Biochemist: The target is an OmpR/PhoB-type domain-containing protein from the Terrabacteria group: MTFKDLTLNLATYQATVGSAPIDLTYMEYELLRFFVTNSGRVWSREQLLSRVWGYDYFGGARTVDVHVRRLRAKLGEERASWIATVRSVGYRFG

The starting nanobody, numbered sequentially along its chain, is: QVQLQESGGGLVQAGGSLRLSCAASGSISNIIHMGWYRQAPGKQREFVAISLPDKNKVAGSVKGRFTISRDNAKNTVYLQMNSLEPEDTAVYYCNVFVDEYEYWGQGTQVTVSA

Folding the sequences together gives this model.
Amino acid sequence: MTFKDLTLNLATYQATVGSAPIDLTYMEYELLRFFVTNSGRVWSREQLLSRVWGYDYFGGARTVDVHVRRLRAKLGEERASWIATVRSVGYRFG
Amino acid sequence: QVQLQESGGGLVQAGGSLRLSCAASGSISNIIHMGWYRQAPGKQREFVAISLPDKNKVAGSVKGRFTISRDNAKNTVYLQMNSLEPEDTAVYYCNVFVDEYEYWGQGTQVTVSA
Repeated sequence: MTFKDLTLNLATYQATVGSAPIDLTYMEYELLRFFVTNSGRVWSREQLLSRVWGYDYFGGARTVDVHVRRLRAKLGEERASWIATVRSVGYRFG
Repeated sequence: QVQLQESGGGLVQAGGSLRLSCAASGSISNIIHMGWYRQAPGKQREFVAISLPDKNKVAGSVKGRFTISRDNAKNTVYLQMNSLEPEDTAVYYCNVFVDEYEYWGQGTQVTVSA
């Protein structure tokens, strides 16, 4: 699975950008995979929590924000913009 | 504050079994997920297993040999490791996510001899 210079290995749960590995936790990997698979769509924090974590009650919205922040940092400054904040709605990839 | 206490590591012969435990204590409000990672010397840390609210997942390299389970009443996650192989030798780390905070255990050595 690829998006620009990002590669996701679906068998190993590993990710690379420009051939360099990025050290993702399982949930960071799964969130990124969900975004790549649904590129261009806008997702609320509640939708992301339900779809990615299988979890749909209290405390969860902040969990999503934390993982988005970590993904942006691990992707690096030039690629962090791939995950866009849609103010008052949630997040979009692409 | 959340504290993690890992146990169950050690030395075992190939083909043997170990059970790791990780008990979370302290100000525990809402555990989102609990899991295990491992790191062998000179290698990148790798995912082993995770317990989510609606499912569990193990890495492909340990599927059929390792099982993750959770006791929610005790806030404890377990990793049952069967049919151990020398390549499973590593420091195993418990990972727990509570609300918006992530916690890592200190690590427990697992050594599998031929």

Structural biologist: All structures and binding outcomes here are computed, not measured.

Biochemist: Compare E102Y, in the binder's CDR3, with the starting design, our baseline. Which binds more tightly?

Structural biologist: The baseline is predicted to, by far. E102 lies against the target's R70 and forms a salt bridge with it. Tyrosine removes that charge pairing, but this candidate has no reliable modelled position on the target, so the cause is uncertain.

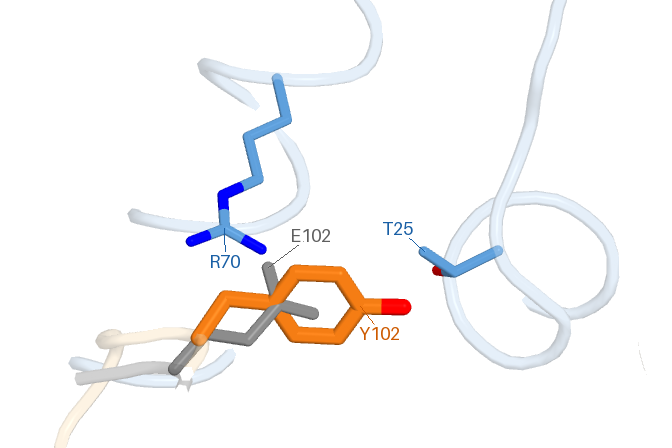
E102Y near target T25 and R70, overlaid on the earlier design's pose, with the old side chain gray, the new one orange and target residues blue. Each close-up shows one of several predicted models, with close polar atoms joined by dashes; some don't hold up in repeat predictions, and the text doesn't count them.

Biochemist: How does A59D, in CDR2, affect recognition?

Structural biologist: Predicted recognition is essentially unchanged. Alanine and aspartate both just graze the target's Y13. Binder I32 picks up contact with target T63, to no clear benefit.

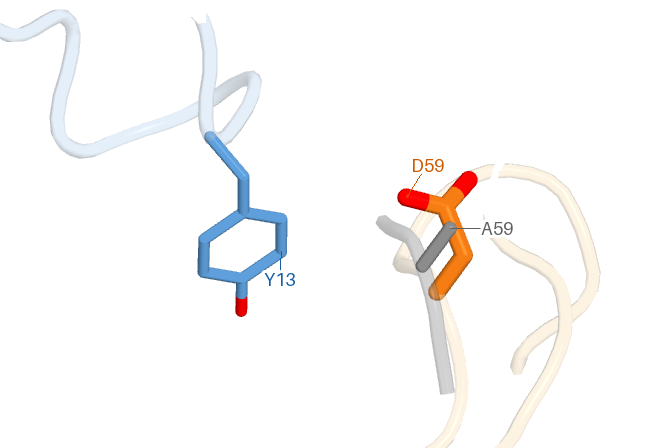
A59D beside target Y13.

Biochemist: Is the opposite charge, A59K, better, worse or the same?

Structural biologist: About the same, by prediction. Lysine also only brushes target Y13, suggesting that this position is too peripheral for charge to matter. We keep alanine.

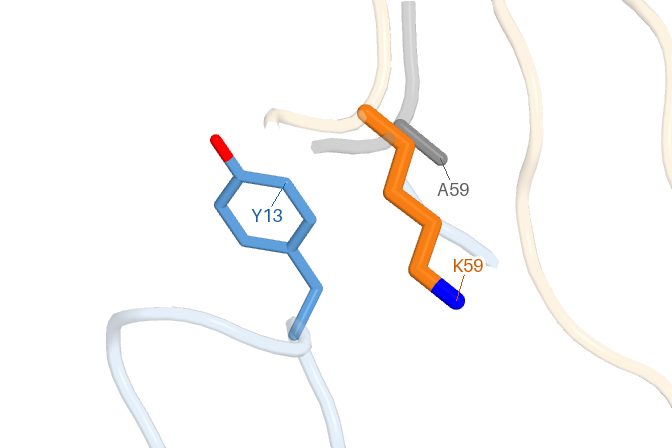
A59K beside target Y13.

Biochemist: Does I32E, in CDR1, bind less well than the baseline?

Structural biologist: No, it is predicted to bind better, and becomes the baseline. Isoleucine rested on the target's Y55. Glutamate instead lies against target Y57, G59 and T63, hydrogen-bonding to Y57 and to helical T63. Binder P53 switches from target Y55 to Y57, and binder N30 loses its hydrogen bond to Y55.

The longer, unbranched side chain may fit better between this loop and helix, enough to offset binder D54 and E102 now sitting near the like charges of target D56 and E28, respectively.

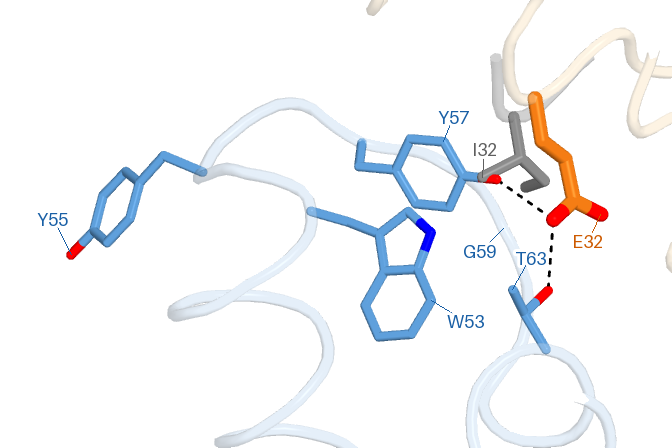
I32E among target W53, Y55, Y57, G59 and T63.

Biochemist: Should I expect E32M to boost binding?

Structural biologist: No, expect little change. Methionine gives up glutamate's hydrogen bonds but nestles against target Y55, G60 and T63. Binder H33 gains a hydrogen bond to target W53, and both like-charge pairings disappear. Since the residues perform alike, I infer that reach and flexibility count for more here than charge. E32 stays.

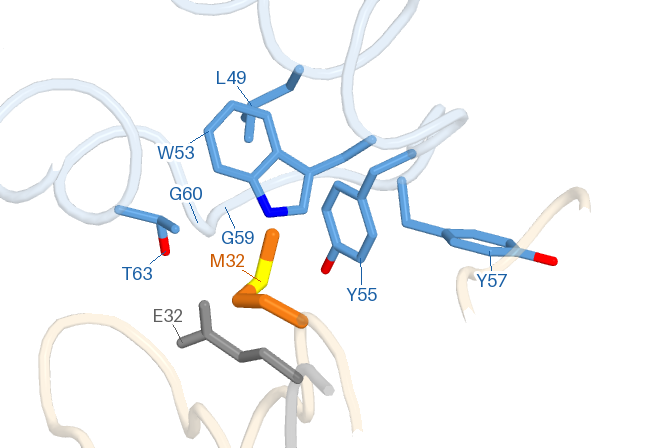
E32M among target W53, Y55, Y57, G59, G60 and T63.

Biochemist: After F97L, in CDR3, does the binder attach better?

Structural biologist: No, less well in the prediction. The phenylalanine ring covers T63, V66 and H67 on a target helix, whereas leucine only skims target Y57, T63 and H67. A broad, flat side chain seems to suit this surface, and new contacts from binder Q44 and E100 do not compensate.

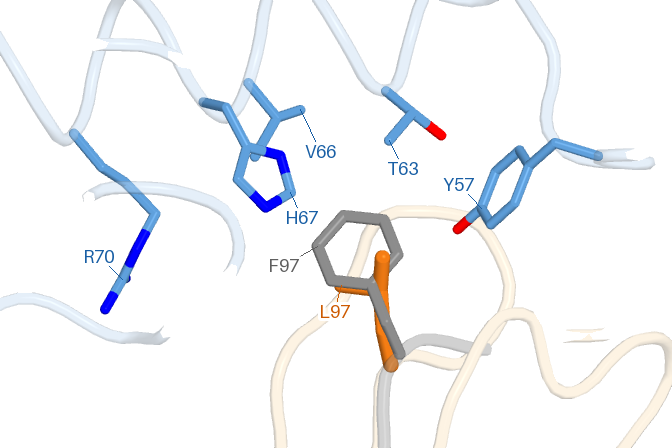
F97L near target Y57, T63, V66, H67 and R70.

Biochemist: With E32 in place, which binds more tightly, A59K or the baseline?

Structural biologist: Neither; their predictions look equivalent. Lysine, like alanine, still makes only glancing contact with target Y13, so A59 remains.

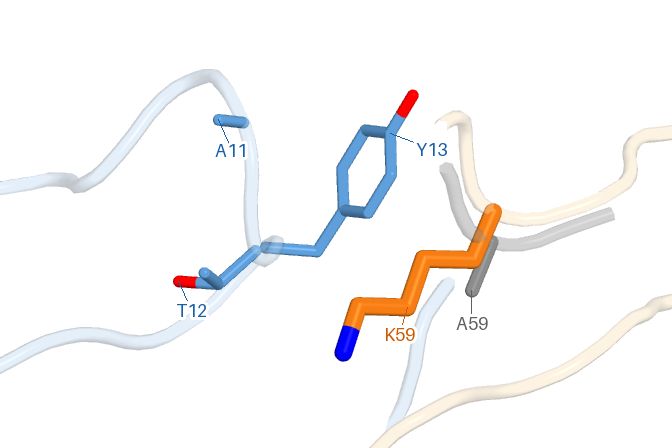
A59K near target A11, T12 and Y13.

Biochemist: What does H33W, in CDR1, do to recognition?

Structural biologist: Predicted recognition suffers. Histidine contacts the target's M27, and tryptophan adds target W53, Y57, T63 and H67. The contacts alone do not explain the decline, though the bulky double ring may fit awkwardly.

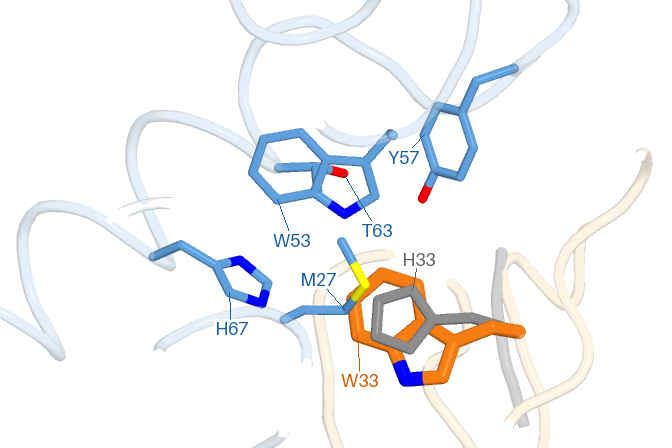
H33W among target M27, W53, Y57, T63 and H67.

Biochemist: Is H33Y better, worse or the same?

Structural biologist: Better, by prediction, so this candidate becomes the baseline. Tyrosine keeps the contact with target M27, reaches W53 and H67, and hydrogen-bonds to H67. The like-charge pairing of binder D54 with target D56 also disappears. A single ring with a hydroxyl tip plausibly provides a polar anchor that neither histidine nor tryptophan made to H67.

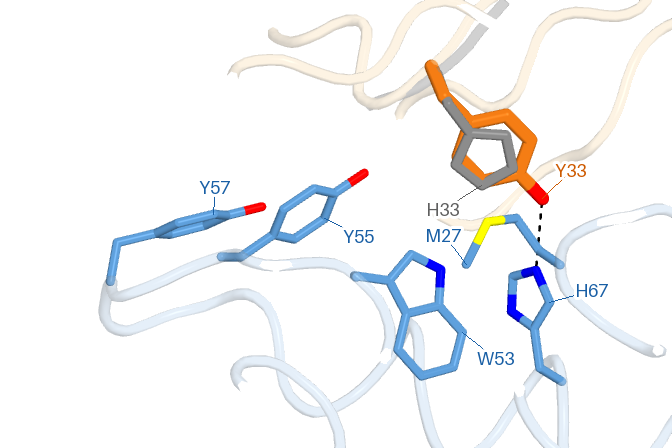
H33Y among target M27, W53, Y55, Y57 and H67.

Biochemist: Does L52G, in CDR2, bind less well than this baseline?

Structural biologist: Yes, weaker binding is predicted. Leucine leans on the target's M27, a favorable meeting of hydrophobic side chains, while glycine makes no lasting contact. Binder Q44 and R45 gain contacts around target Q14, but R45 loses its salt bridge to target D23, and binder E32 no longer rests on target T63.

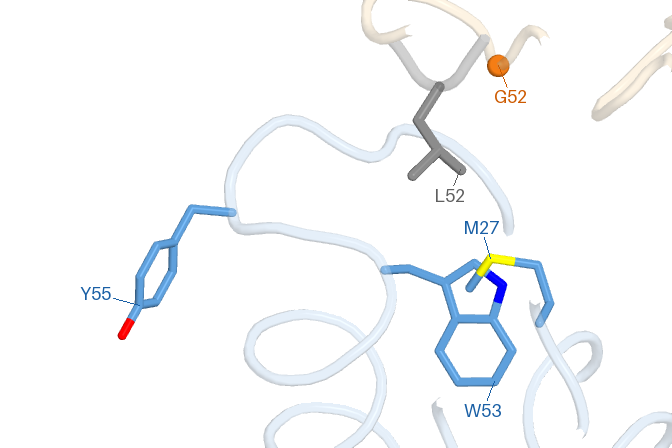
L52G near target M27, W53 and Y55.

Biochemist: Should I expect a boost from L52S?

Structural biologist: No, expect a decline. Small, polar serine also loses hold of target M27, and binder Y33 comes away from target W53. That suggests glycine's flexibility was not the whole problem.

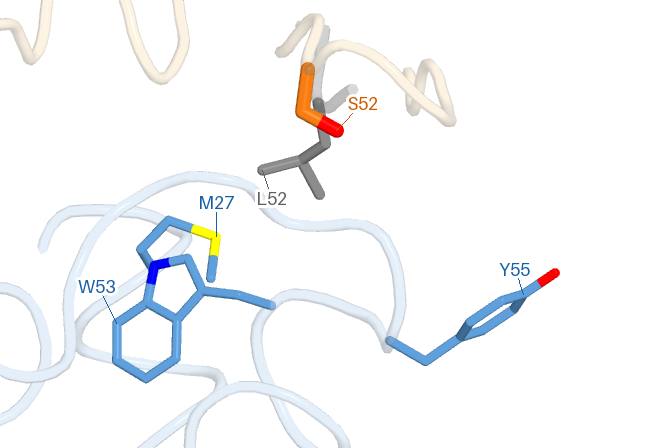
L52S near target M27, W53 and Y55.

Biochemist: Does the binder attach better after E32Y?

Structural biologist: No, it is modelled to attach less well. In the current baseline, glutamate contacts target Y55 and T63 and hydrogen-bonds to T63. Tyrosine instead lies against target W53 and Y57, hydrogen-bonding to W53's backbone. The binder shifts, and its Y33 loses target W53 and H67, including the hydrogen bond. A rigid ring at 32 appears to unsettle its neighbor.

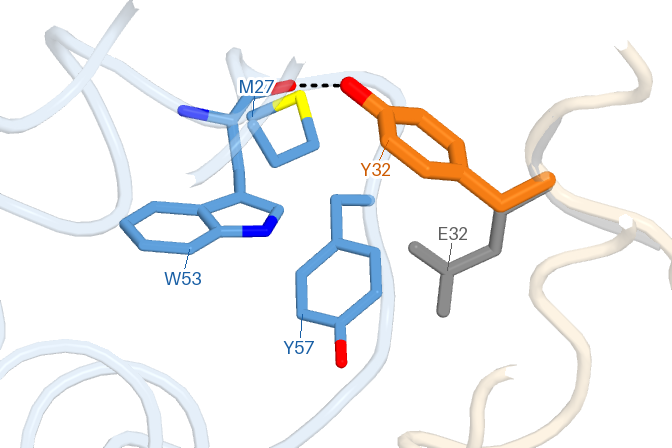
E32Y near target M27, W53 and Y57, with the old binder overlaid on the new pose.

Biochemist: Between L52P and the baseline, which binds more tightly?

Structural biologist: The baseline, according to the prediction. Proline does not maintain the contact with target M27 either. Binder E32 and Y33 lose their packing on target T63 and W53, respectively. As glycine, serine and proline all fall short, leucine's hydrophobic reach probably matters, perhaps also by supporting CDR1.

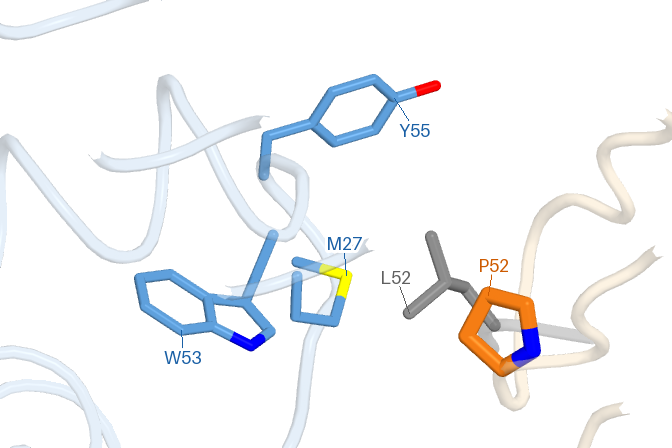
L52P near target M27, W53 and Y55.

Biochemist: How does E102Y affect recognition now that E32 and Y33 are present?

Structural biologist: Predicted recognition improves, and this becomes the baseline. Glutamate formed a salt bridge with target R70 but also sat near the negative target E28. Tyrosine removes that repulsion, still lies against R70, and both contacts and hydrogen-bonds to target T25 and H67. Framework Q44 of the binder gains target Q14, P21 and a hydrogen bond to A15's backbone, although binder E32 and Y33 lose some packing.

This substitution fared far worse in the starting design. The CDR1 changes may steady the binder enough for it to trade away the salt bridge.

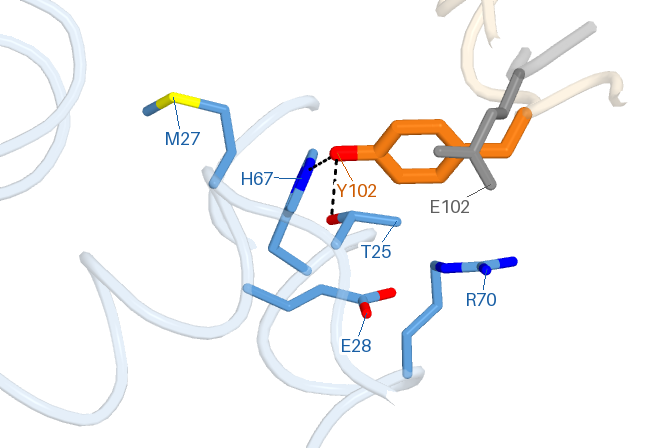
E102Y among target T25, M27, E28, H67 and R70.

Biochemist: Is N30V, in CDR1, better, worse or the same?

Structural biologist: The same, by prediction. Asparagine grazes the target's F58 and valine sits more fully against it, but this hydrophobic loop contact seems to add little. N30 stays.

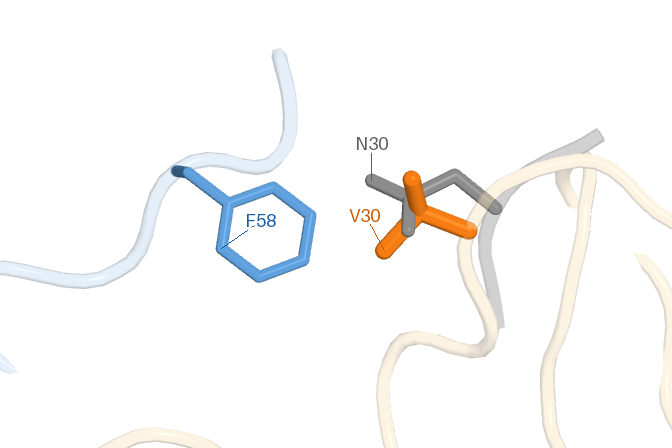
N30V beside target F58.

Biochemist: Does N95Y, at the base of CDR3, bind less well than the baseline?

Structural biologist: Yes, it is predicted to bind far less well. Asparagine brushes target T25, and tyrosine only brushes target Y26. Elsewhere, binder Q44 loses its contacts with target A15 and P21, and binder E32 leaves target F58. The large ring may disturb how the binder seats, although its own slight contact does not explain so large a drop.

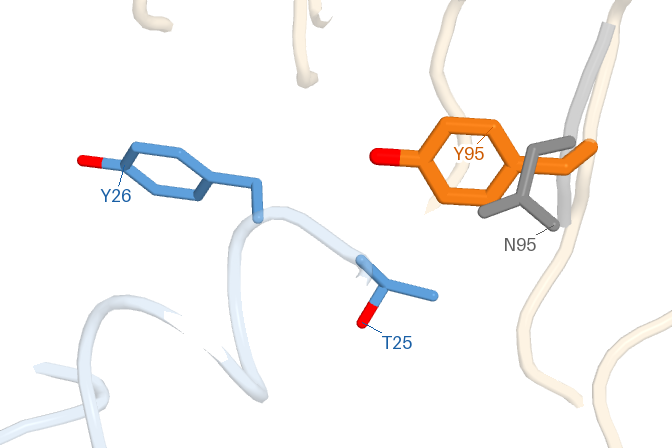
N95Y near target T25 and Y26.

Biochemist: Which design is best overall?

Structural biologist: The one carrying I32E, H33Y and E102Y. It is predicted to bind far better than the start, with a confidently modelled interface: QVQLQESGGGLVQAGGSLRLSCAASGSISNIEYMGWYRQAPGKQREFVAISLPDKNKVAGSVKGRFTISRDNAKNTVYLQMNSLEPEDTAVYYCNVFVDEYYYWGQGTQVTVSA

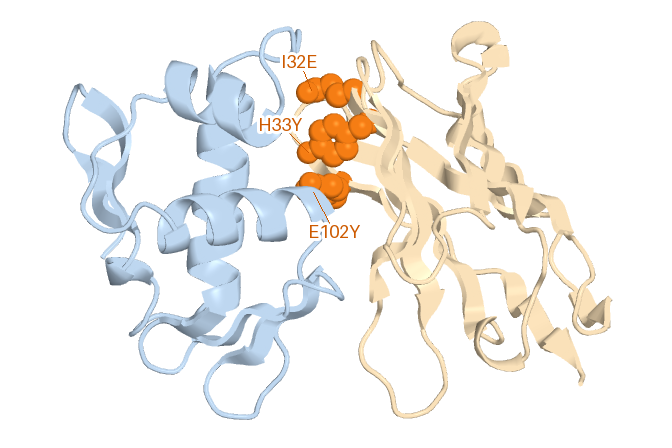
The final complex, with the target pale blue, the binder pale orange and side chains differing from the start as orange spheres.

Biochemist: What does this target want from a binder?

Structural biologist: The predictions favor aromatic side chains around the target's H67. Binder F97 covers the helix at T63, V66 and H67, while Y33 and Y102 hydrogen-bond to H67 and reach target M27 and T25, respectively. Tyrosine at 102 is favored only in the design already carrying E32 and Y33. Binder position 32 suits a long, flexible residue, glutamate or methionine, beside the target loop around Y57. Leucine is preferred at 52, though its contact with target M27 is not evident in the final model.

Other binder contacts appear in that model but were not tested by substitution. Y37, F47, I50 and K57 gather around target Y13, T25 and Y26, Q44 hydrogen-bonds to the backbone of target A15 and I22, and E100 forms a salt bridge with target R62.

The substitutions tried at binder positions 30 and 59 make little difference. The predictions argue against tyrosine at 32 or 95, tryptophan at 33, leucine at 97, and glycine, serine or proline at 52.